# Nanobody variants against a bacterial plasmid maintenance system killer protein

A tryptophan on a β-strand is the most distinctive residue of this site on the bacterial plasmid maintenance system killer protein. The site also takes in the N-terminal strand, aliphatic side chains and an asparagine- and glycine-containing loop. All structures and outcomes here were computed, and none was checked by experiment.

Target: MEIQYHDKKVEKICTDFKKAKKELPAVVAEKLHALINLIESADNLQDIAEMQIYHLHPLQGKRTEQYALDIAGRRAGYRLVIIPLDANGNEWKEKDINVVYKSTEVIIAWEVSNHYE

Starting nanobody: QVQLVESGGGMVQPGGSLRLSCAASGFSVGDYIMAWVRRAPGKGPEWVSTILLYGERAYYADSVKGRFTISRDNAKNTLYLQMNSLKPEDTALYYCARHTGGPGSIRSVENYYWGQGTQVTVSS

Folding the sequences together gives this model.
């Protein structure tokens, strides 16, 4: 699955371990990079959704088009926020989450944060 | 300070071509999601095209798809819009834009910082 990034800073955190360790605990940086590699190898988001440890779910409020993945379990509290895109580059208007997960081929890694909003 | 300066607009006959340029300063165009937005006379702003960070991944409004191509040159820090097979309805002020990172669609014009614009007029 193709990964795009919100900006260069997010890209470096997700792909460069030395840069990630400046922003994240080393264990979280390792788990983040493992998650990024898994997403790259996946056919679509359904493959990721089936892995319960990541707890893929939509965000609420102003972030209703955004989704989160747990990086290093509940205790660490770190999340990868993503935006799934349809074939036309839109955030999904589809409300059936199974359609979104099966049909997403491109995501934007939006941010890595210590908590949800 | 962030600045976006568009150029390359002008008058052209229907069926003609133009290439718009956007010189960026204060940031690298390769580091951000970039777009073109246009405002036709008497109309609100319309998203035209977006380019993502990698692989020339780009998206287009249906009205320009197949005719327009967004690109960038990171060495020159410049965004481009190649406009072919121009129509009178393409007449508008065209803006270079950088994504702000706010919530919402990458196709929503309110999620971008705009430049000053360059005028494109397509008429006989």
């Amino acid at each position: 699955m193709e990964i795009q990034y919100h900006d260069k800073k997010v890209e470096k955190i997700c792909t460069d371990f030395k840069k990630a360790k400046k922003e994240l605990p080393a264990v979280v940086a390792e788990k983040l990079h493992a998650l990024i590699n898994l997403i790259e190898s996946a056919d679509n988001l359904q493959d990721i959704a089936e892995m319960q440890i990541y707890h893929l779910h939509p965000l609420q409020g102003k972030r209703t088009e955004q989704y989160a993945l747990d990086i290093a379990g509940r205790r660490a509290g770190y999340r990868l926020v993503i935006i799934p895109l349809d074939a036309n580059g839109n955030e999904w208007k589809e409300k059936d989450i199974n359609v979104v997960y099966k049909s997403t081929e491109v995501i934007i890694a939006w941010e890595v944060s210590n908590h949800y909003e | 300070q962030v600045q976006l300066v568009e150029s390359g607009g002008g008058m052209v006959q229907p069926g003609g071509s133009l290439r718009l340029s956007c010189a960026a300063s204060g940031f690298s165009v390769g580091d951000y999601i970039m777009a073109w937005v246009r405002r036709a006379p008497g109309k609100g702003p319309e998203w035209v095209s977006t380019i993502l960070l990698y692989g020339e991944r780009a998206y287009y409004a249906d009205s320009v798809k197949g005719r327009f191509t967004i690109s960038r040159d990171n060495a020159k820090n410049t965004l481009y819009l190649q406009m072919n097979s121009l129509k009178p309805e393409d007449t508008a002020l065209y803006y270079c834009a950088r994504h702000t990172g706010g919530p919402g669609s990458i196709r929503s014009v309110e999620n971008y910082y705009w430049g000053q614009g360059t005028q494109v007029t397509v008429s006989s």

Numbering is sequential along each chain and follows no antibody scheme. Each mutant was made from the best design up to that point, called the parent sequence.

## 1. G104→P

G104 in the binder's CDR3 only grazed target E91. For G104→P, predicted binding was steady, and the parent sequence was kept. The proline rested against target Q66, I83 and W110, a gain perhaps offset by the constraint its ring puts on the backbone.

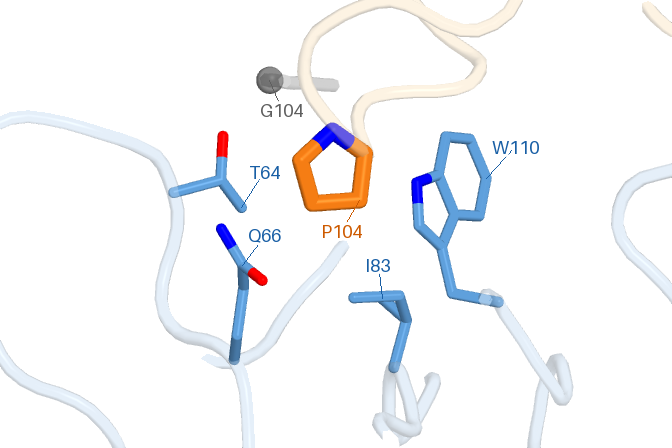
G104→P near target Q66, I83 and W110, with the old binder laid onto the new pose (old side chain gray, new one orange, target residues blue). Here and below, any dashes link polar atoms that lie close in one sampled model; the text counts only contacts that most of the models share.

## 2. I106→W

I106 in CDR3 lay against target L85 and I108, and its backbone hydrogen-bonded to E91. Upon I106→W, the complex was predicted to form far less readily. No reliable pose emerged, possibly because the indole was too bulky for this aliphatic patch.

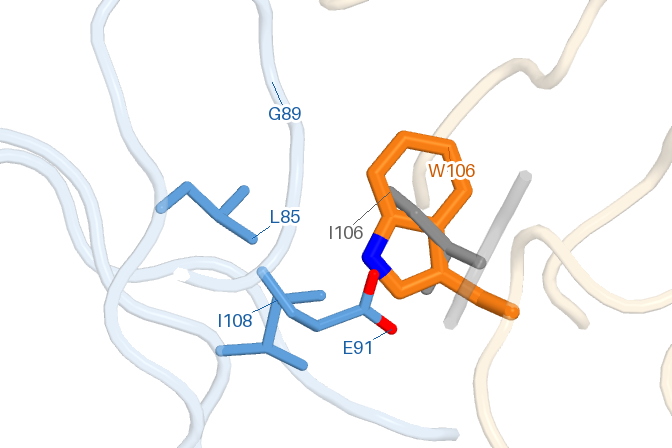
I106→W with target L85, E91 and I108.

## 3. Y32→K/I33→N/S105→H

In CDR1, Y32 touched target D7 and I33 touched H6, while S105 in CDR3 hydrogen-bonded to target E91. When the three replacements were introduced, modelled binding weakened sharply. The binder could not be placed with confidence, and no single replacement could be blamed.

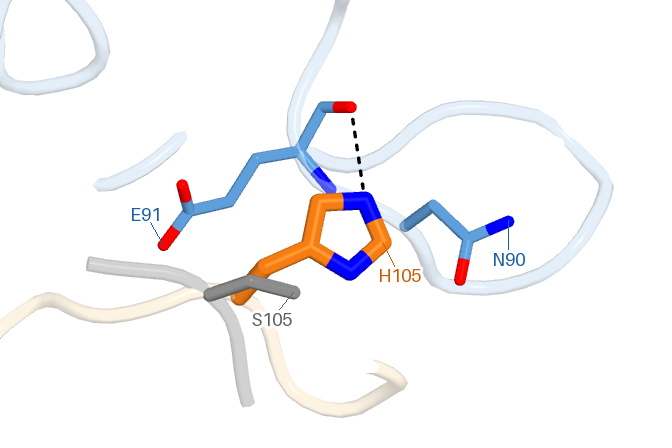
S105→H with target N90 and E91.

## 4. Y59→T

Y59 in CDR2 covered target L85, N88 and G89. Against the parent sequence, Y59→T was predicted to bind more strongly, and it was carried forward. The threonine hydrogen-bonded to target N90, which lost its bond to binder R107. Binder R57 gained contact with target V106, and binder Y54 left target Y5. A small hydroxyl side chain may have suited the polar loop in this arrangement.

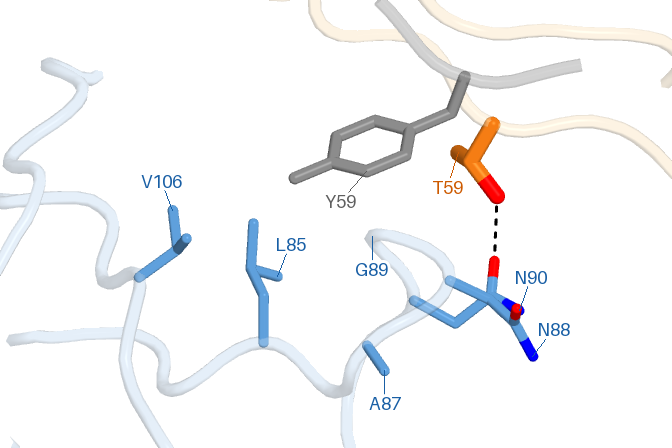
Y59→T with target L85, N88, G89 and N90.

## 5. L53→I

L53 in CDR2 leaned on target Y5 and D7, with a backbone hydrogen bond to Q4. With L53→I in place, the target was engaged less well in the prediction than by the parent sequence. Isoleucine kept the packing but lost the bond, suggesting that branching next to the main chain disturbed its alignment with the target strand.

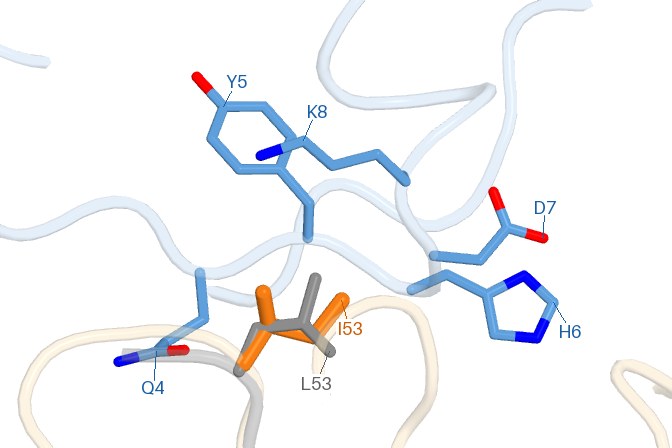
L53→I with target Q4, Y5 and D7.

## 6. Y54→V/T59→Y/G104→P

Y54 in CDR2 hydrogen-bonded to target K8 and E11, rested on E11 and bonded to Q4 through its backbone. Binder T59 bonded to target N90, and binder G104 now shared a main-chain hydrogen bond with target K62. For this mutant, predicted binding was lower.

V54 kept the backbone bond and lay against target Q4 and Y5, Y59 met N88 and G89, and P104 met Q66, I83 and W110. Binder R107 gained a bond to the target N88 backbone, but binder L52, H99 and P103 lost interactions with target I108, H6 and R63, respectively. The losses may have outweighed the new contacts.

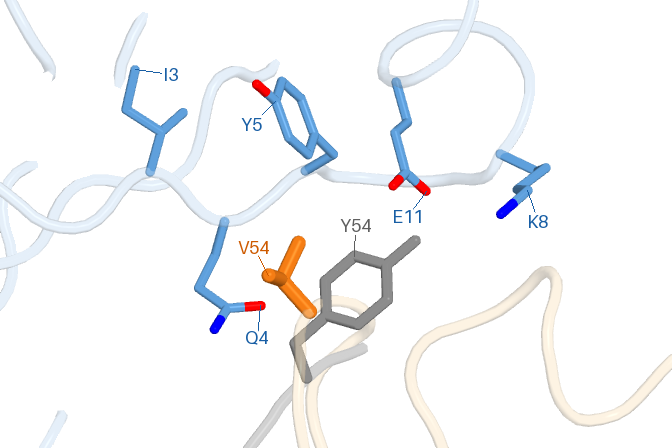
Y54→V with target Q4, Y5, K8 and E11.

## 7. G104→P

The parent sequence still carried T59, and its G104 bonded to the target K62 backbone. Upon G104→P alone, the complex was expected to form less readily. Binder I106 gained contact with target I108, but the proline only brushed Q66 and E91. Proline lacks an amide hydrogen and restricts the backbone, either of which could have cost the K62 bond.

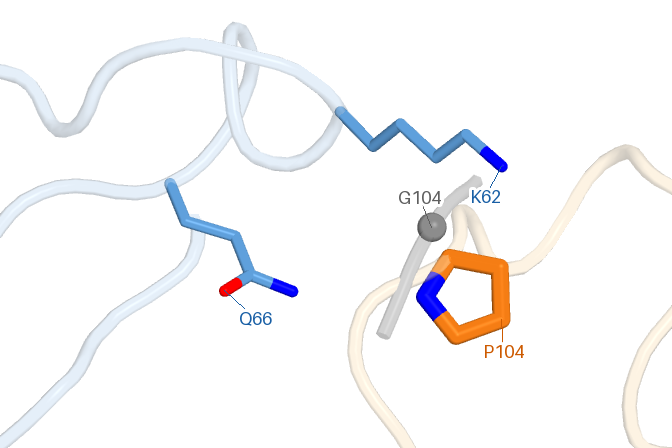
G104→P with target K62 and Q66.

## 8. G104→Q

The same CDR3 glycine, bonded to target K62, was changed to glutamine. With this replacement introduced, computed binding weakened. Q104 merely skimmed target K62, Q66 and W110, and binder P103 traded packing against target R63 for a backbone bond to Q66. The lost K62 bond may have needed a loop shape that glycine adopts most easily.

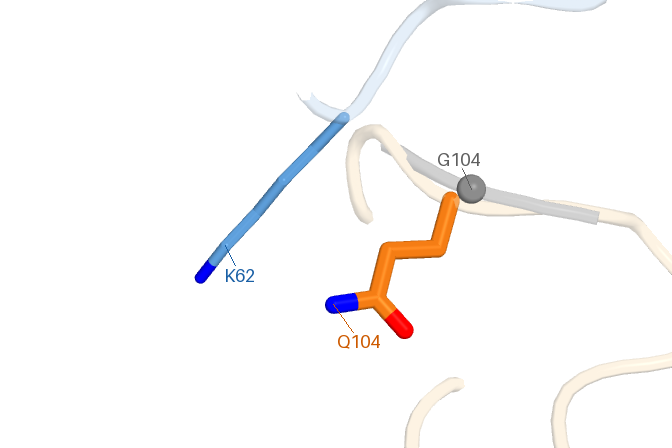
G104→Q with target K62.

## 9. L52→I

L52 in CDR2 bridged target Q4 and I108. Compared with the parent sequence, L52→I was far weaker in predicted binding. It gave no dependable pose. Since the two residues are isomers, shape probably mattered more than hydrophobicity.

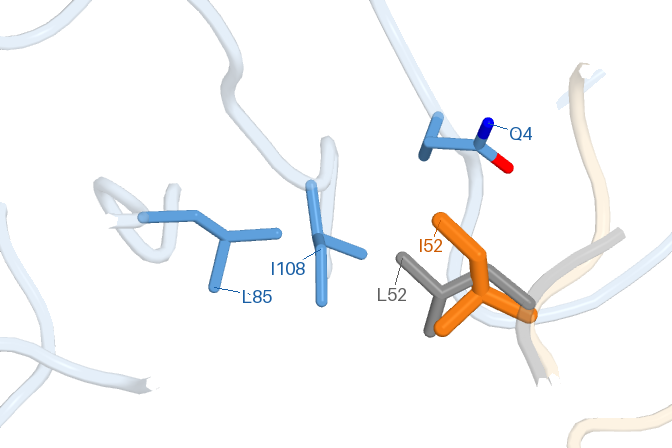
L52→I laid onto the earlier design's pose, with target Q4, L85 and I108.

## 10. Y54→V/G104→P/S105→G

Binder Y54 hydrogen-bonded to target Q4, K8 and E11, binder G104 to target K62, and binder S105 to target E91. With these replacements in place, the target was predicted to be engaged better, and this mutant became the parent sequence.

V54 kept its backbone bond and packed against target Q4 and Y5, P104 settled on Q66, I83 and W110, and G105 hardly reached E91. A flexible glycine may have helped the loop accommodate the proline, although this mutant alone could not separate the three effects.

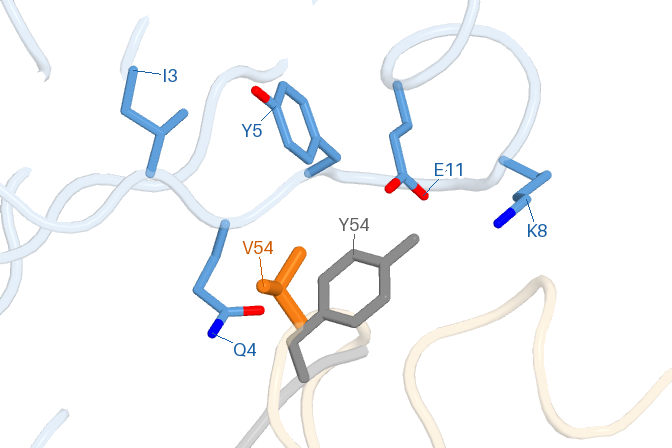
Y54→V with target Q4, Y5, K8 and E11.

## 11. Y32→R/G102→F/G105→S

Binder Y32 in CDR1 and G102 and G105 in CDR3 made only glancing contact with target D7, W110 and E91, respectively. For this combination, modelled binding was lower. R32 stayed marginal near target H6 and D7, and F102 found no lasting partner. S105 regained its bond to target E91 and the binder G101 backbone bonded to W110, so the contacts did not explain the decline.

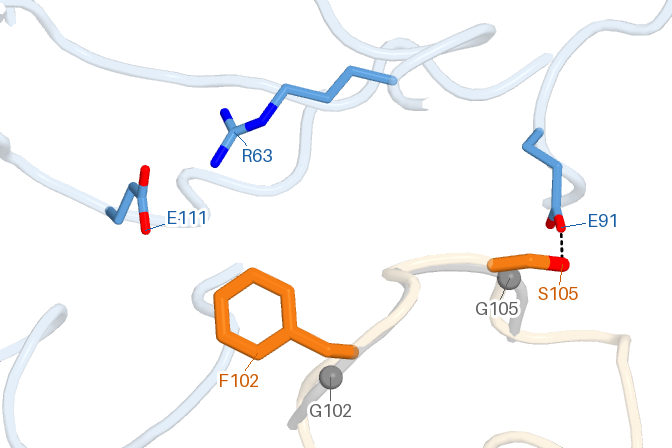
G105→S and G102→F with target R63, E91 and E111.

## 12. V54→L

V54 in CDR2 sat against target Q4 and Y5, with its backbone bonded to Q4. Upon V54→L, the complex was predicted to form about as readily, and valine stayed. Leucine preserved the backbone bond and the Y5 contact, which either aliphatic residue apparently supported.

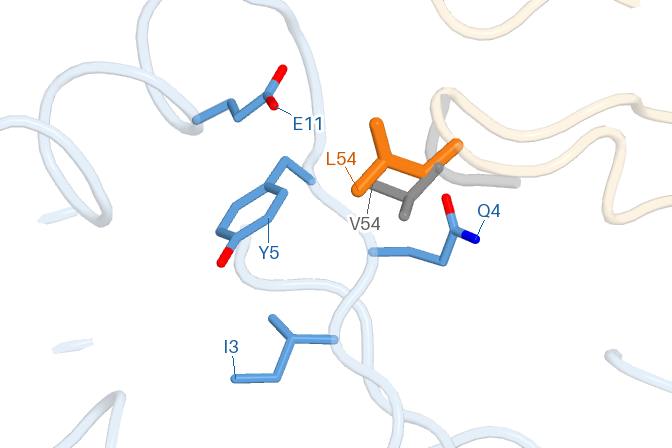
V54→L with target Q4, Y5 and E11.

## 13. G101→N

G101 in CDR3 lightly touched target H6 and W110. When G101→N was introduced, predicted binding weakened greatly. The asparagine only grazed target H6 and D7, while binder T100 gained a backbone bond to H6. These small shifts did not account for the loss, though the loop may have needed glycine's compactness or flexibility.

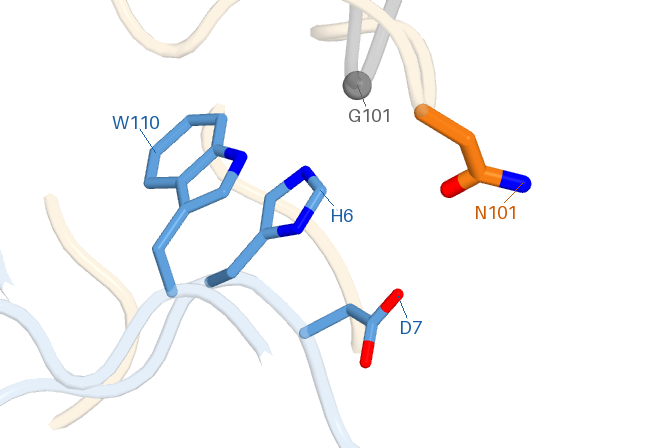
G101→N with target H6, D7 and W110.

## 14. T59→Y

T59 in CDR2 touched target G89 and hydrogen-bonded to N90 and the N88 backbone. Against the parent sequence, T59→Y was far stronger in predicted binding, and it was carried forward.

The ring spread over target L85, N88 and G89. Binder I106 and R107 closed onto G89, and R107 bonded to the N88 backbone, although I106 lost its bond to target E91 and binder R57 left V106. Broader packing on this loop probably helped, but only in context, since threonine had been preferred in mutant 4.

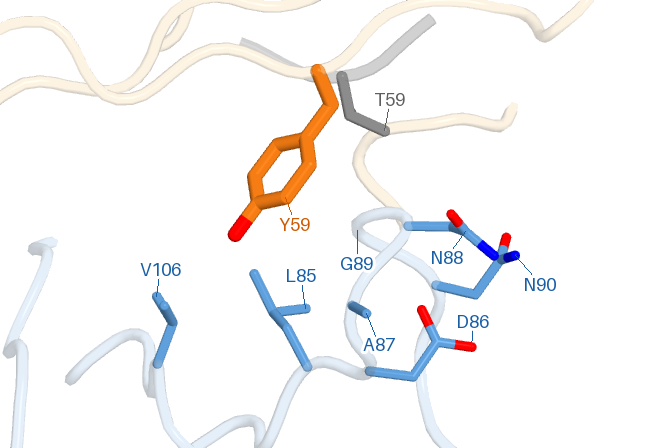
T59→Y with target L85, N88, G89 and N90.

## 15. Y59→R

The restored binder Y59 lay across target L85, N88 and G89. With Y59→R in place, the target was predicted to be engaged far worse than by the parent sequence. No trustworthy pose was obtained. A flexible, charged side chain probably could supply neither tyrosine's flat packing nor threonine's short-range hydrogen bonds.

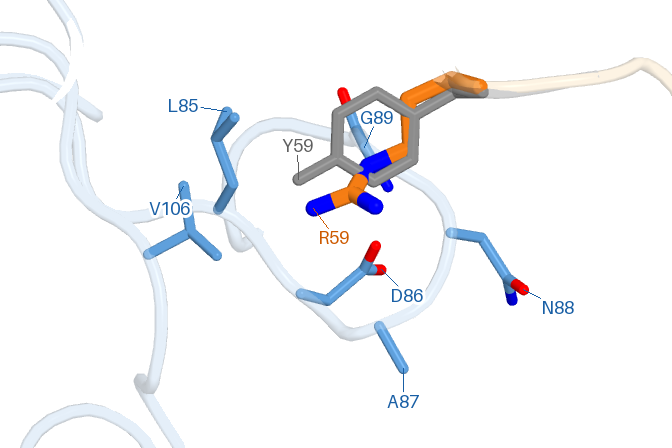
Y59→R laid onto the earlier design's pose, with target L85, N88 and G89.

## The final design and what the target wants

Mutant 14 ranked best overall, with a confidently modelled interface and far better predicted binding than the start. It differed from the start by Y54→V/G104→P/S105→G.

Final nanobody: QVQLVESGGGMVQPGGSLRLSCAASGFSVGDYIMAWVRRAPGKGPEWVSTILLVGERAYYADSVKGRFTISRDNAKNTLYLQMNSLKPEDTALYYCARHTGGPPGIRSVENYYWGQGTQVTVSS

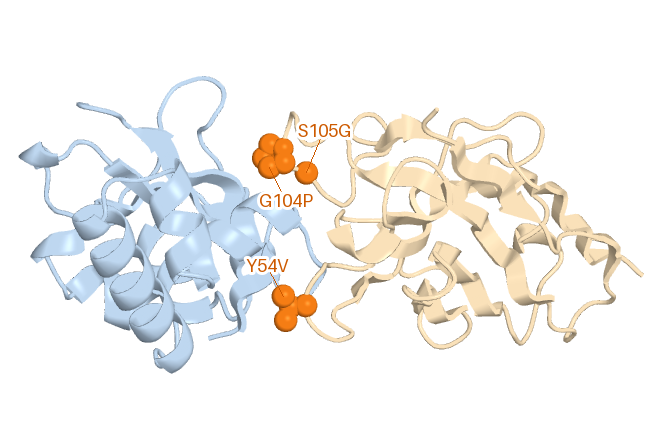
The whole final complex, with the target pale blue, the binder pale orange and side chains that differ from the start as orange spheres.

Along the target's N-terminal segment, the predictions favored leucines at binder positions 52 and 53, valine or leucine at 54, and backbone bonds from 53 and 54 to target Q4. Binder R57 formed a salt bridge with target E2, and binder D31, Y32 and I33 met target K8, D7 and H6, though none of these was varied alone.

At target W110, which binder H99 also touched, they favored proline at binder position 104 followed by glycine. Mutants 6 and 14 differed only at 105, so in that setting glycine was clearly preferred to serine. With this CDR3 and V54, tyrosine at 59 best suited target L85 and the adjoining loop, supported by binder I106 and R107.

The predictions disfavored isoleucine at binder positions 52 and 53, arginine at 59, asparagine at 101, glutamine at 104 and tryptophan at 106. Proline at 104 brought no benefit on its own.